The target is a bacterial DUF1330 domain-containing protein: MLFLYIENVNNLNMKKGYWNGQVFEIKNEEKWNNYLSKYTEIAKKHLENNTGNFVPIFAGQPMGKIQGANLMFAALVEFNSLQEALDCFKGEEYQSAFAELGENPEEAVIRNLSIFEGG

The starting binder is a nanobody: QVQLQESGGGLVQAGGSLRLSCAASGSIDFILSMGWYRQAPGKQRELVAAINFLGYKNYANSVKGRFTISRDNAANTVYLQMNSLKPEDTAVYYCNVLERLRNGRGKDYWGQGTQVTVSS

Predicted starting complex, target first:
């Protein structure tokens, strides 16, 4: 009984989903700007509709390097759940933005884009 | 809440340059966008330039190649470098900040405006 209660409490804890982006180098500024233009429209739609998804909670340039690769910029975007974060990534609007980076995105930008569940 | 301090306007001859700055202070959750709008007498307020939280810059067609927007995130300050100024750039320039509130809604803040006058 207590074991089932603990599992139920953990399931009710509605963990958030996250996109973590880390940009190291922009190799093709035109493609990167076209991507950002479409990305910005997606963010505006979520803001205007008050969806609770696609919420930027952190974005910026590092004040200095402590260790590791030279990071130009990082952002953390929050979603209501891991599934919402995955659905957005797989969705037509984001895939249209992603396509702006070309068939080989690493020719446009050197970055990590990763999806996490947190909480 | 959010207070905007604008500076840098004035009178300049055609072909000259001006640099506008706008510092945001107060209780700020997250700045989605900072930028500049302008309004000439008898005309609608129009976007001049904006920079968003990802660094994406958007310019009005009439100022592309002449104006440059930049942002100092540590100081919550946006700058507009205006080069090759023309008499048609004469207007009141307004700083704009779009904040994302904790409830997820956006809120616009506007500066009081700074006059830019370009003489021929």
């Amino acid at each position: 009984m207590l074991f089932l209660y603990i599992e139920n409490v953990n399931n009710l804890n509605m963990k958030k989903g996250y996109w973590n982006g880390q940009v190291f180098e922009i190799k093709n500024e035109e493609k990167w700007n076209n991507y950002l233009s479409k990305y910005t429209e997606i963010a505006k739609k979520h803001l205007e509709n008050n969806t609770g998804n696609f919420v930027p909670i952190f974005a910026g340039q590092p004040m200095g390097k402590i260790q590791g690769a030279n990071l130009m910029f990082a952002a953390l975007v929050e979603f209501n759940s891991l599934q919402e974060a995955l659905d957005c990534f797989k969705g037509e609007e984001y895939q249209s933005a992603f396509a702006e980076l070309g068939e080989n995105p690493e020719e446009a930008v050197i970055r990590n884009l990763s999806i996490f569940e947190g909480g | 809440q959010v207070q905007l301090q604008e500076s840098g306007g004035g009178l300049v001859q055609a072909g000259g340059s001006l640099r506008l700055s706008c510092a945001a202070s107060g209780s700020i959750d997250f700045i989605l966008s900072m930028g500049w709008y302008r309004q000439a007498p008898g005309k609608q307020r129009e976007l001049v330039a904006a920079i968003n939280f990802l660094g994406y810059k958007n310019y009005a067609n009439s100022v592309k190649g002449r104006f440059t927007i930049s942002r100092d995130n540590a100081a919550n300050t946006v700058y507009l470098q205006m080069n090759s100024l023309k008499p048609e750039d004469t207007a009141v320039y307004y700083c704009n900040v779009l904040e994302r509130l904790r409830n997820g809604r956006g809120k616009d803040y506007w500066g009081q405006g700074t006059q830019v006058t370009v003489s021929s």

The site spans a helical stretch of the target, including Leu36, Tyr39 and Leu47, and neighboring strands bearing Val55 to Ala59 and Phe73. Numbering is sequential along each chain and follows no antibody scheme.

From the binder's CDR1 loop, Phe30 rests on target Pro56, Ile57 and Phe58, and Leu32 on target Leu47 and Pro56. In CDR2, Asn52 hydrogen-bonds to target Thr40, while the binder's Phe53, Leu54 and Tyr56 supply packing. In CDR3, Arg100 lies against target Val55.

All structures and binding outcomes here are computed rather than measured. Each step makes replacements in the parent sequence, the best design so far, and they carry forward only if they improve the prediction.

## Step 1

Q: Is F53T + G106W positive, negative or null for predicted affinity?

A: Strongly negative. In the parent, Phe53 covers target Pro56 and Ala59, and Gly106 in CDR3 grazes target Leu47. The variant cannot be placed reliably. Losing the ring or crowding the loop with tryptophan could each be responsible.

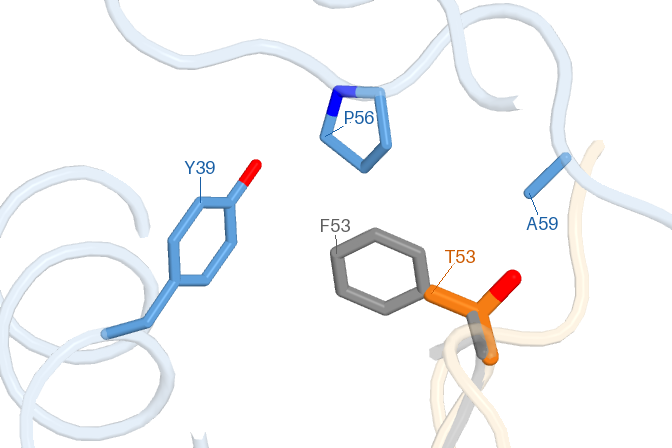
F53T overlaid on the parent's pose near target Tyr39, Pro56 and Ala59, with the old side chain gray, the new one orange and target residues blue. The close-ups each come from a single predicted structure, whose polar contacts are dashed; the description keeps to bonds found in a majority of the models.

## Step 2

Q: Briefly: Y56M + G104W and predicted binding?

A: Impairs it severely. The parent's Tyr56 lies on target Leu36 and Ser37, while Gly104 skims target Leu47 and Asn50. No dependable pose emerges. Flexible methionine may cover the helix less well than a flat ring, but the bulky tryptophan is also suspect.

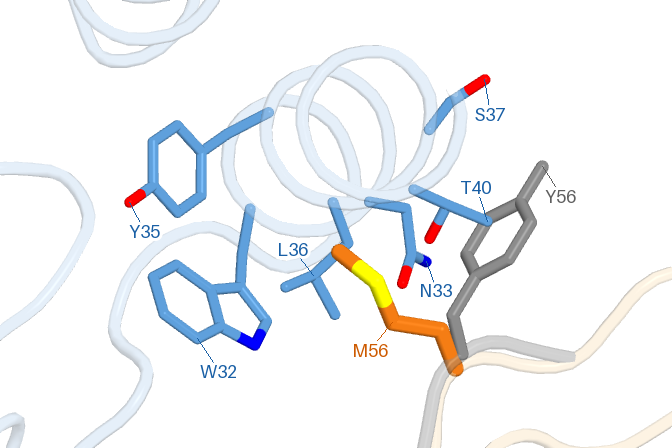
Y56M overlaid on the parent's pose near target Trp32, Asn33, Tyr35, Leu36, Ser37 and Thr40.

## Step 3

Q: Is the L32I + F53S variant predicted to be a poorer binder than the parent sequence?

A: No, about equivalent, so the parent stays. Ile32 keeps target Leu47 but loses Pro56, and Ser53 only brushes target Ala59 and Phe73. The reduced packing does not explain the tie, which suggests that the binder's Phe53 ring is dispensable here.

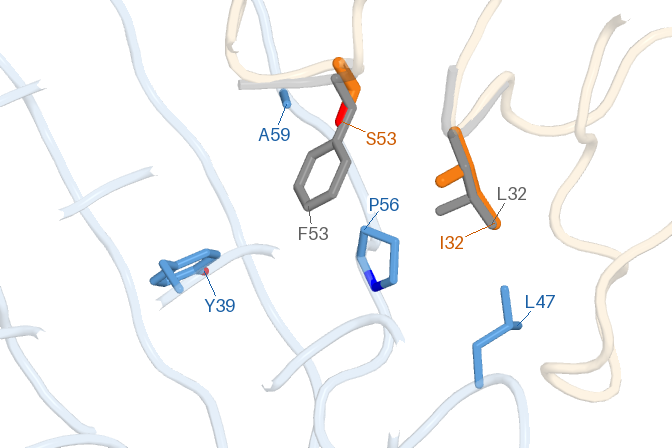
L32I + F53S beside target Tyr39, Leu47, Pro56 and Ala59.

## Step 4

Q: How does computed binding shift, if at all, with Y56N + G104A?

A: It shifts sharply downward. The variant's placement is uncertain. Small, polar asparagine probably cannot replace tyrosine's packing on target Leu36 and Ser37, though alanine may also restrict a CDR3 bend that glycine allows.

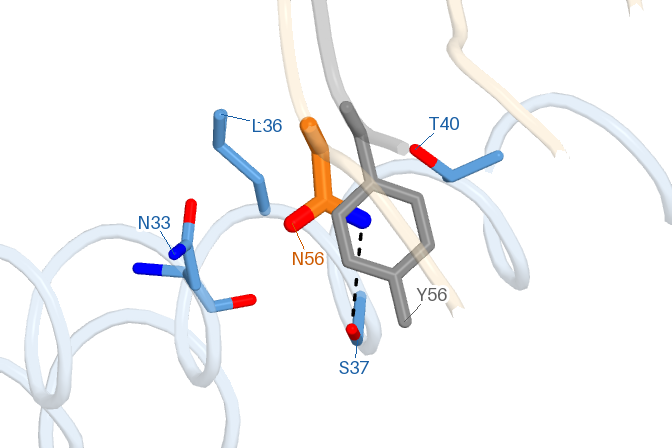
Y56N beside target Asn33, Leu36, Ser37 and Thr40.

## Step 5

Q: Is the L54P + Y56L variant expected to bind more tightly or more loosely than the parent sequence?

A: Much more loosely. The parent's Leu54 sits in a hydrophobic patch formed by target Leu36, Tyr39 and Phe73, and the variant finds no convincing pose. Proline may distort CDR2 just as the loop loses its tyrosine ring.

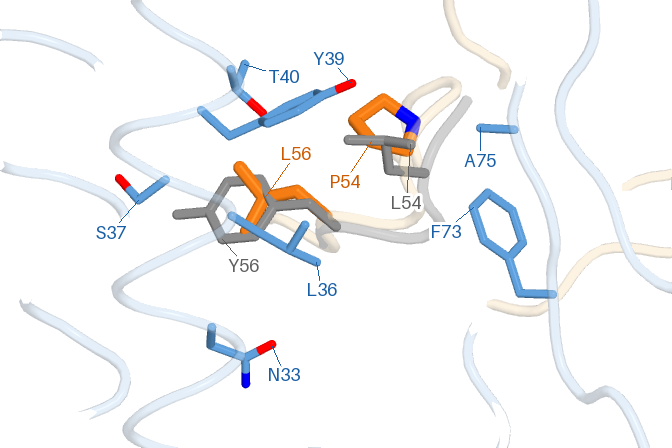
L54P + Y56L beside target Leu36, Ser37, Tyr39 and Phe73.

## Step 6

Q: How does D29S + G104R rate for predicted affinity: positive, negative or null?

A: Positive, and both replacements carry forward. Where glycine offered almost no contact, Arg104 packs against target Val55 and forms a salt bridge with target Glu78. Its long aliphatic stem and charged tip suit a nonpolar surface beside an acid. Binder position 29 makes no lasting contact before or after, so arginine is the likelier contributor, although it is not tested alone.

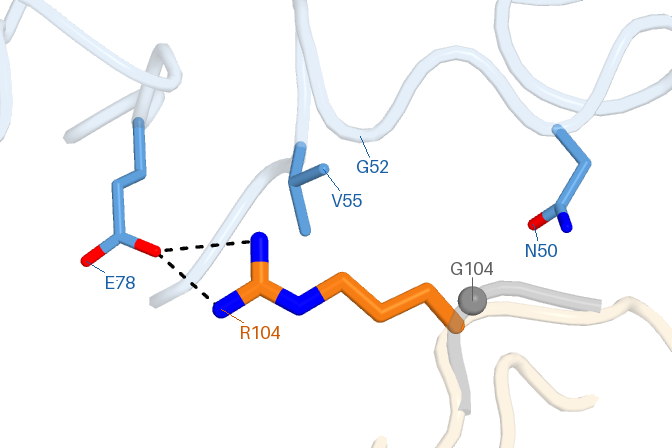
G104R beside target Asn50, Gly52, Val55 and Glu78.

## Step 7

Q: In brief, what does F30N + R104M do to modelled binding?

A: Impairs it greatly. No trustworthy pose remains. Methionine cannot form the salt bridge to target Glu78, and asparagine seems a poor substitute for a ring lying on target Pro56, Ile57 and Phe58. Either loss could matter.

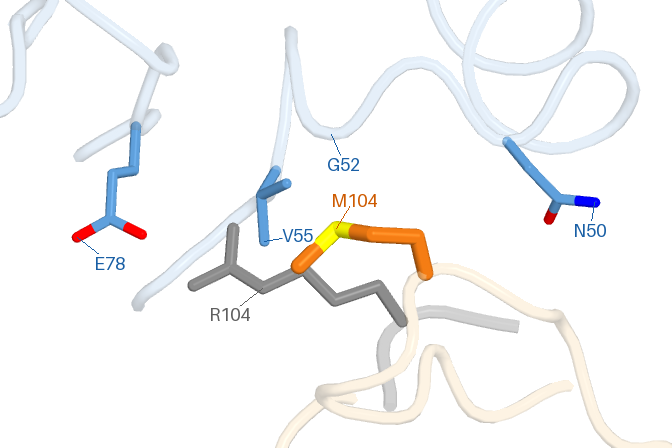
R104M beside target Asn50, Gly52, Val55 and Glu78.

## Step 8

Q: Does L54A + R105K give a poorer predicted binder than the parent sequence?

A: Yes, a poorer one. Ala54 keeps target Tyr39 but no longer reaches Leu36 or Phe73. Lys105, like the arginine before it, is marginal to the interface. The binder's Phe53 gains target Tyr39 and Ala43, and its Tyr56 gains target Thr40, but this apparently cannot offset an underfilled hydrophobic patch.

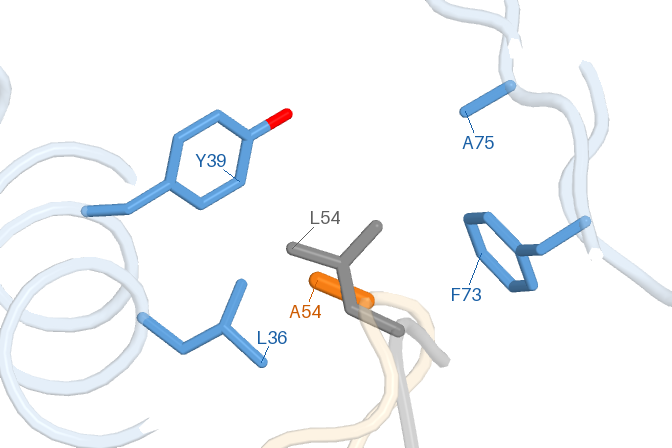
L54A beside target Leu36, Tyr39, Phe73 and Ala75.

## Step 9

Q: Which way, if either, does predicted binding move with R104G + G106A?

A: Far downward. Glycine gives up the side chain that reaches target Val55 and Glu78, and the pose becomes uncertain. Since the starting binder manages with Gly104, alanine at 106 may add a penalty of its own.

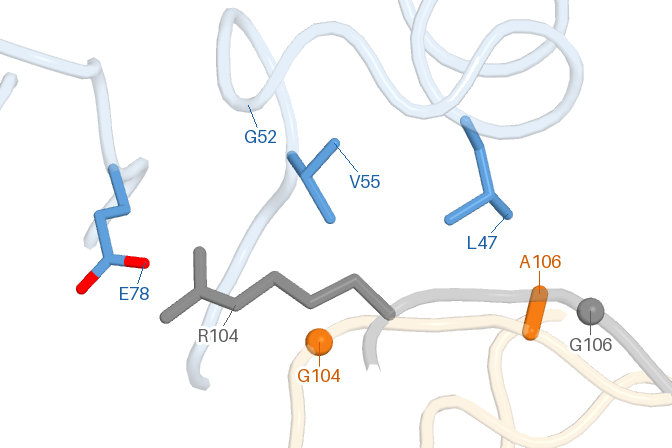
R104G + G106A beside target Leu47, Gly52, Val55 and Glu78.

## Step 10

Q: Compared with the parent sequence, is modelled binding tighter or looser with Y56L + R105H?

A: Far looser. In this parent, Tyr56 also hydrogen-bonds to target Ser37. Leu56 touches target Asn33, Leu36 and Ser37 but cannot make that bond, while His105 settles against target Asn50. Losing tyrosine's ring and hydroxyl is a plausible cause, though histidine also removes most of a positive charge.

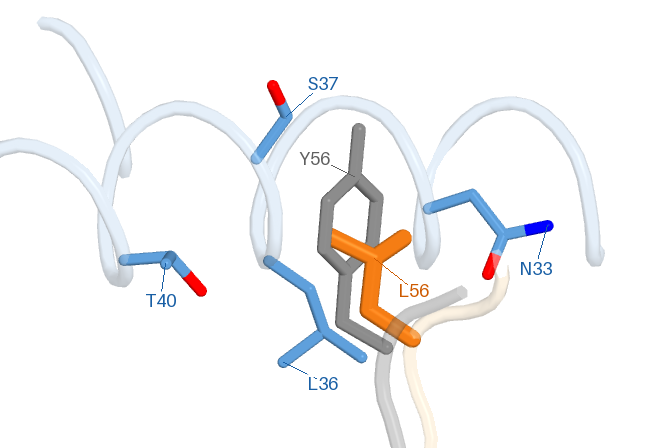
Y56L beside target Asn33, Leu36, Ser37 and Thr40.

## Step 11

Q: Is the computed effect of Y56F + R100K on affinity positive, negative or null?

A: Heavily negative. The variant has no reliable placement. Phenylalanine lacks the hydroxyl for bonding to target Ser37, and lysine may not reproduce the hydrogen bond from the binder's Arg100 to the backbone of target Pro56. Both replacements look conservative, yet each puts a polar contact at risk.

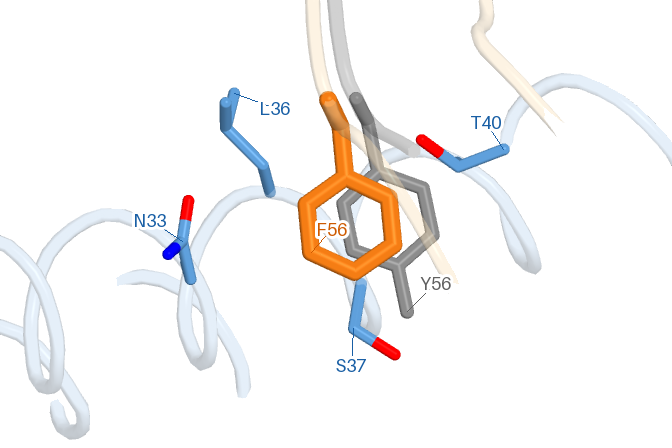
Y56F beside target Asn33, Leu36, Ser37 and Thr40.

## Step 12

Q: Briefly: L54I + E99L and expected binding?

A: Improves it, and both join the parent sequence. Ile54 meets target Leu36, Tyr39 and Phe73 just as leucine does, and binder position 99 has no stable contact either way. The binder's Phe53 and Tyr56 gain the same packing as in step 8, so contacts alone do not explain the result. Perhaps that packing helps when the hydrophobic patch stays filled, or removing glutamate benefits CDR3.

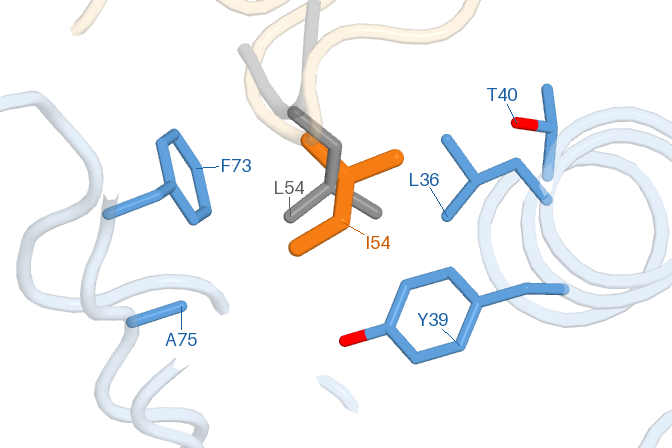
L54I beside target Leu36, Tyr39, Thr40, Phe73 and Ala75.

## Step 13

Q: Is the R104N + R105K variant computed to bind more poorly than the parent sequence?

A: Yes, much more poorly. Lys105 preserves arginine's packing on target Asn50, but short, neutral Asn104 only grazes target Val55, Glu78 and their neighbors. The lost salt bridge and packing are the likelier explanation.

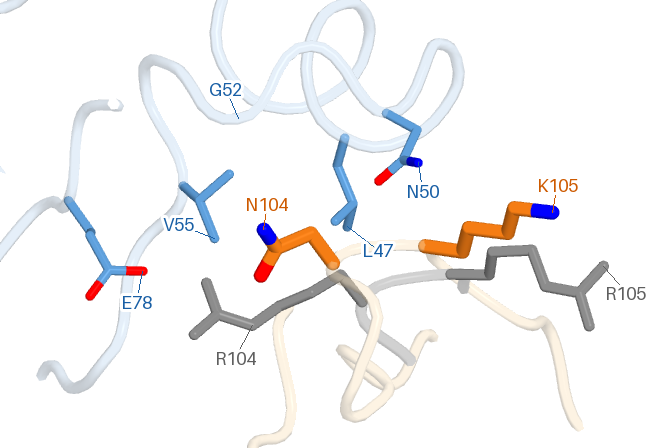
R104N + R105K beside target Leu47, Asn50, Val55 and Glu78.

## Step 14

Q: How does modelled binding shift, if at all, with L32W + R102P?

A: It shifts upward, and both replacements are kept. Trp32 retains target Leu47 and Pro56 and extends to Ala43 and Lys44, its broad ring spanning helix and strand. The binder's Leu98 and Arg100 also close onto target Leu47. This fuller packing probably helps, although Pro102, which like Arg102 makes no persistent contact, could contribute by stiffening CDR3.

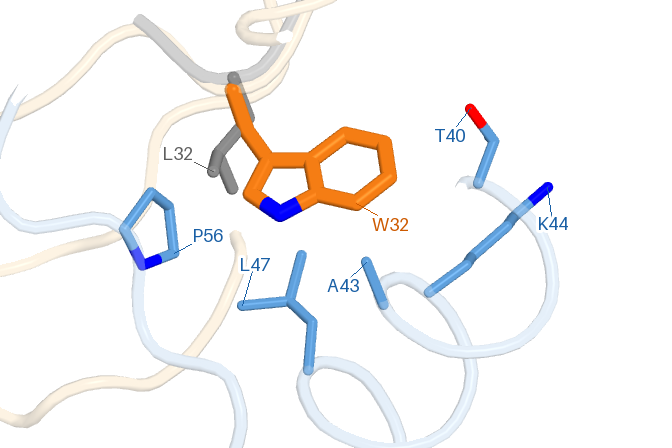
L32W beside target Thr40, Ala43, Lys44, Leu47 and Pro56.

## Step 15

Q: For predicted affinity, is L98F + R104N positive, negative or null?

A: Strongly negative. Phe98 keeps target Leu47 and adds Lys44, while Asn104 holds target Val55 but loses the bridge to Glu78. Together with step 13, this suggests that the charge pair matters more than extra packing.

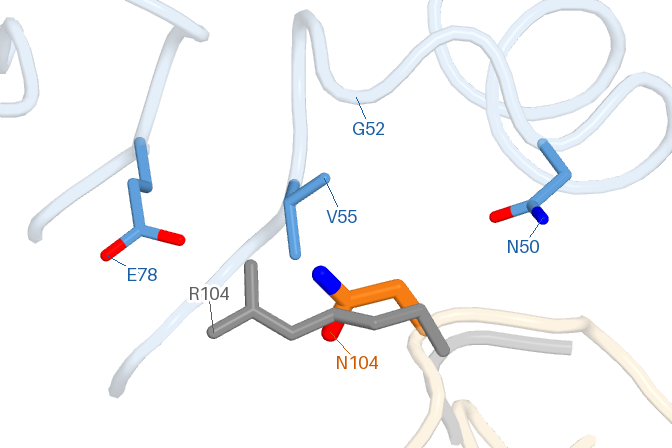
R104N beside target Asn50, Gly52, Val55 and Glu78.

## Step 16

Q: Is the F30W + Y56F variant predicted to hold the target more tightly or more loosely than the parent sequence does?

A: More loosely. Trp30 stays on target Pro56 and Phe58 but loses Ile57, so the larger ring may fit this strand less well. Phe56 keeps tyrosine's packing on target Leu36, Ser37 and Thr40, though its missing hydroxyl may still carry a cost.

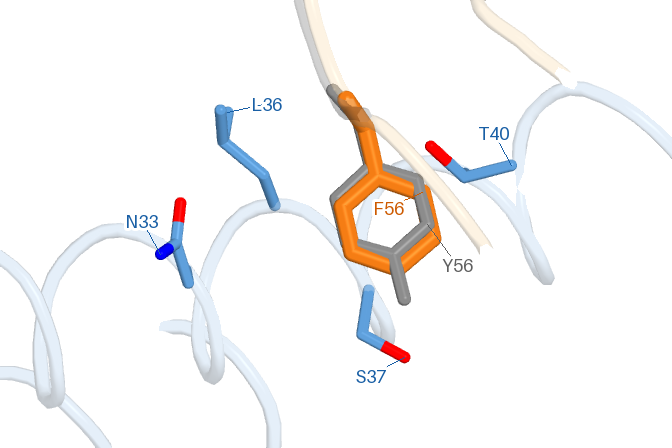
Y56F beside target Asn33, Leu36, Ser37 and Thr40.

## Step 17

Q: In short, what does I54R + R100N do to computed binding?

A: Impairs it badly. The variant cannot be positioned with confidence. Arg54 would push a charge into the patch of target Leu36, Tyr39 and Phe73, and Asn100 is probably too short to maintain arginine's contacts with target Leu47, Val55 and the Pro56 backbone.

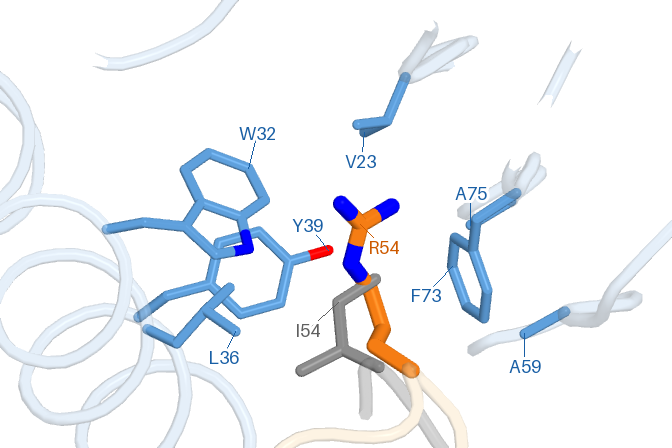
I54R overlaid on the parent's pose near target Leu36, Tyr39, Ala59, Phe73 and Ala75.

## Step 18

Q: Is the W32L + Y56F variant expected to be a poorer binder than the parent sequence?

A: Yes, far poorer. Leu32 gives up target Ala43 and Lys44, and the binder's Leu98 and Arg100 come off target Leu47. Phe56 packs as tyrosine does. The packing gained in step 14 is undone, which points toward the loss of tryptophan without clearing Y56F.

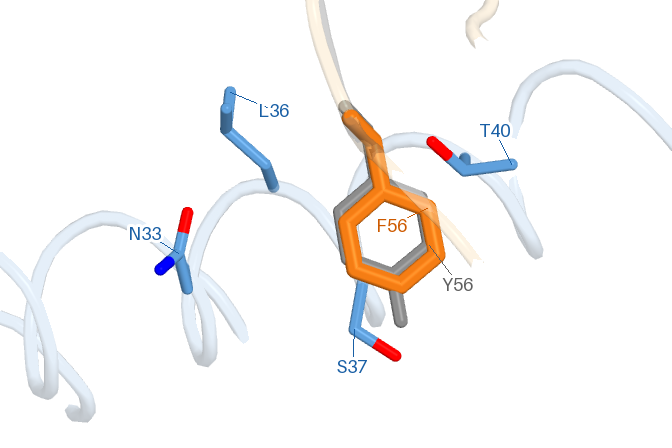
Y56F beside target Asn33, Leu36, Ser37 and Thr40.

## Step 19

Q: How, if at all, does predicted binding shift with W32R + Y56F?

A: It shifts downward. Arg32 reaches only target Leu47 and Pro56. The binder's Leu98 and Arg100 again leave target Leu47, and Arg100 also loses target Val55, while Phe56 adds target Asn33. This variant differs from the previous one only at binder position 32, so arginine costs less than leucine here, for reasons the contacts leave unclear.

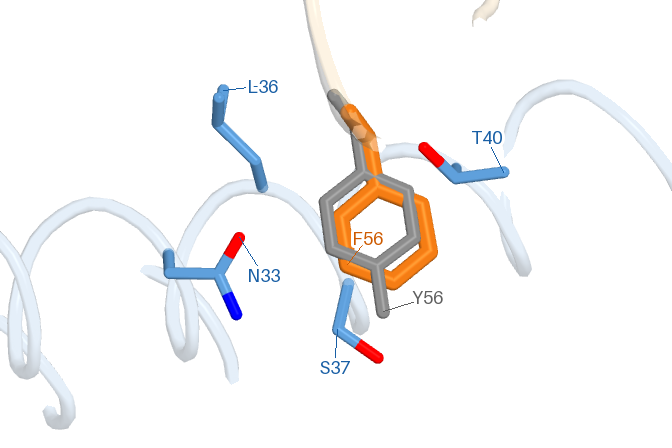
Y56F beside target Asn33, Leu36, Ser37 and Thr40.

## What the predictions favor

The best design carries D29S + L32W + L54I + E99L + R102P + G104R, from steps 6, 12 and 14. It has a confidently modelled interface and is predicted to bind far better than the starting nanobody.

Its sequence is: QVQLQESGGGLVQAGGSLRLSCAASGSISFIWSMGWYRQAPGKQRELVAAINFIGYKNYANSVKGRFTISRDNAANTVYLQMNSLKPEDTAVYYCNVLLRLPNRRGKDYWGQGTQVTVSS

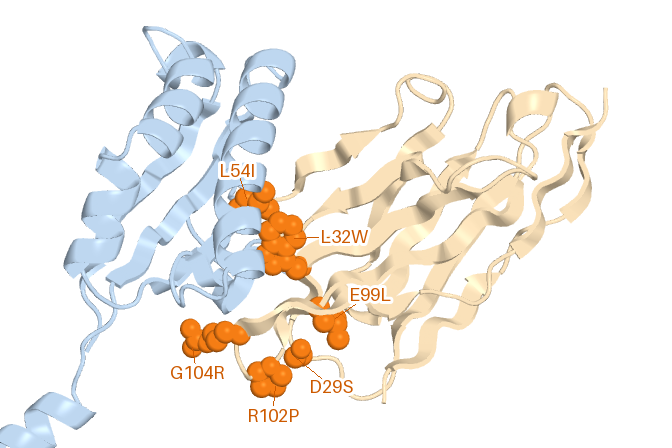
The whole final complex, with the target pale blue, the binder pale orange and side chains that differ from the start as orange spheres.

The predictions favor broad nonpolar packing supported by well-placed polar contacts, although replacements come in pairs, so individual preferences are inferred. In CDR1, that means Phe30 along target Pro56 to Phe58 and a large ring, Trp32, across target Ala43, Lys44, Leu47 and Pro56. In CDR2, it means a branched hydrophobic residue such as Ile54 against target Leu36, Tyr39 and Phe73, with Tyr56 on the helix. The binder's Asn52 keeps its bond to target Thr40 but is never varied, and its Phe53 appears replaceable in at least one setting.

In CDR3, long, positively charged side chains are favored: Arg100 to reach the backbone of target Pro56, and Arg104 to cross target Val55 and pair with Glu78. The binder's Leu98 helps cover target Leu47.

The predictions disfavor variants with alanine, proline or arginine at binder position 54, a neutral residue in place of Arg104, or a smaller one in place of Trp32. Every variant that replaces the binder's Phe30, Tyr56, Arg100 or Gly106 also fares worse, so these are best kept, even when the alternative is as close as phenylalanine is to tyrosine.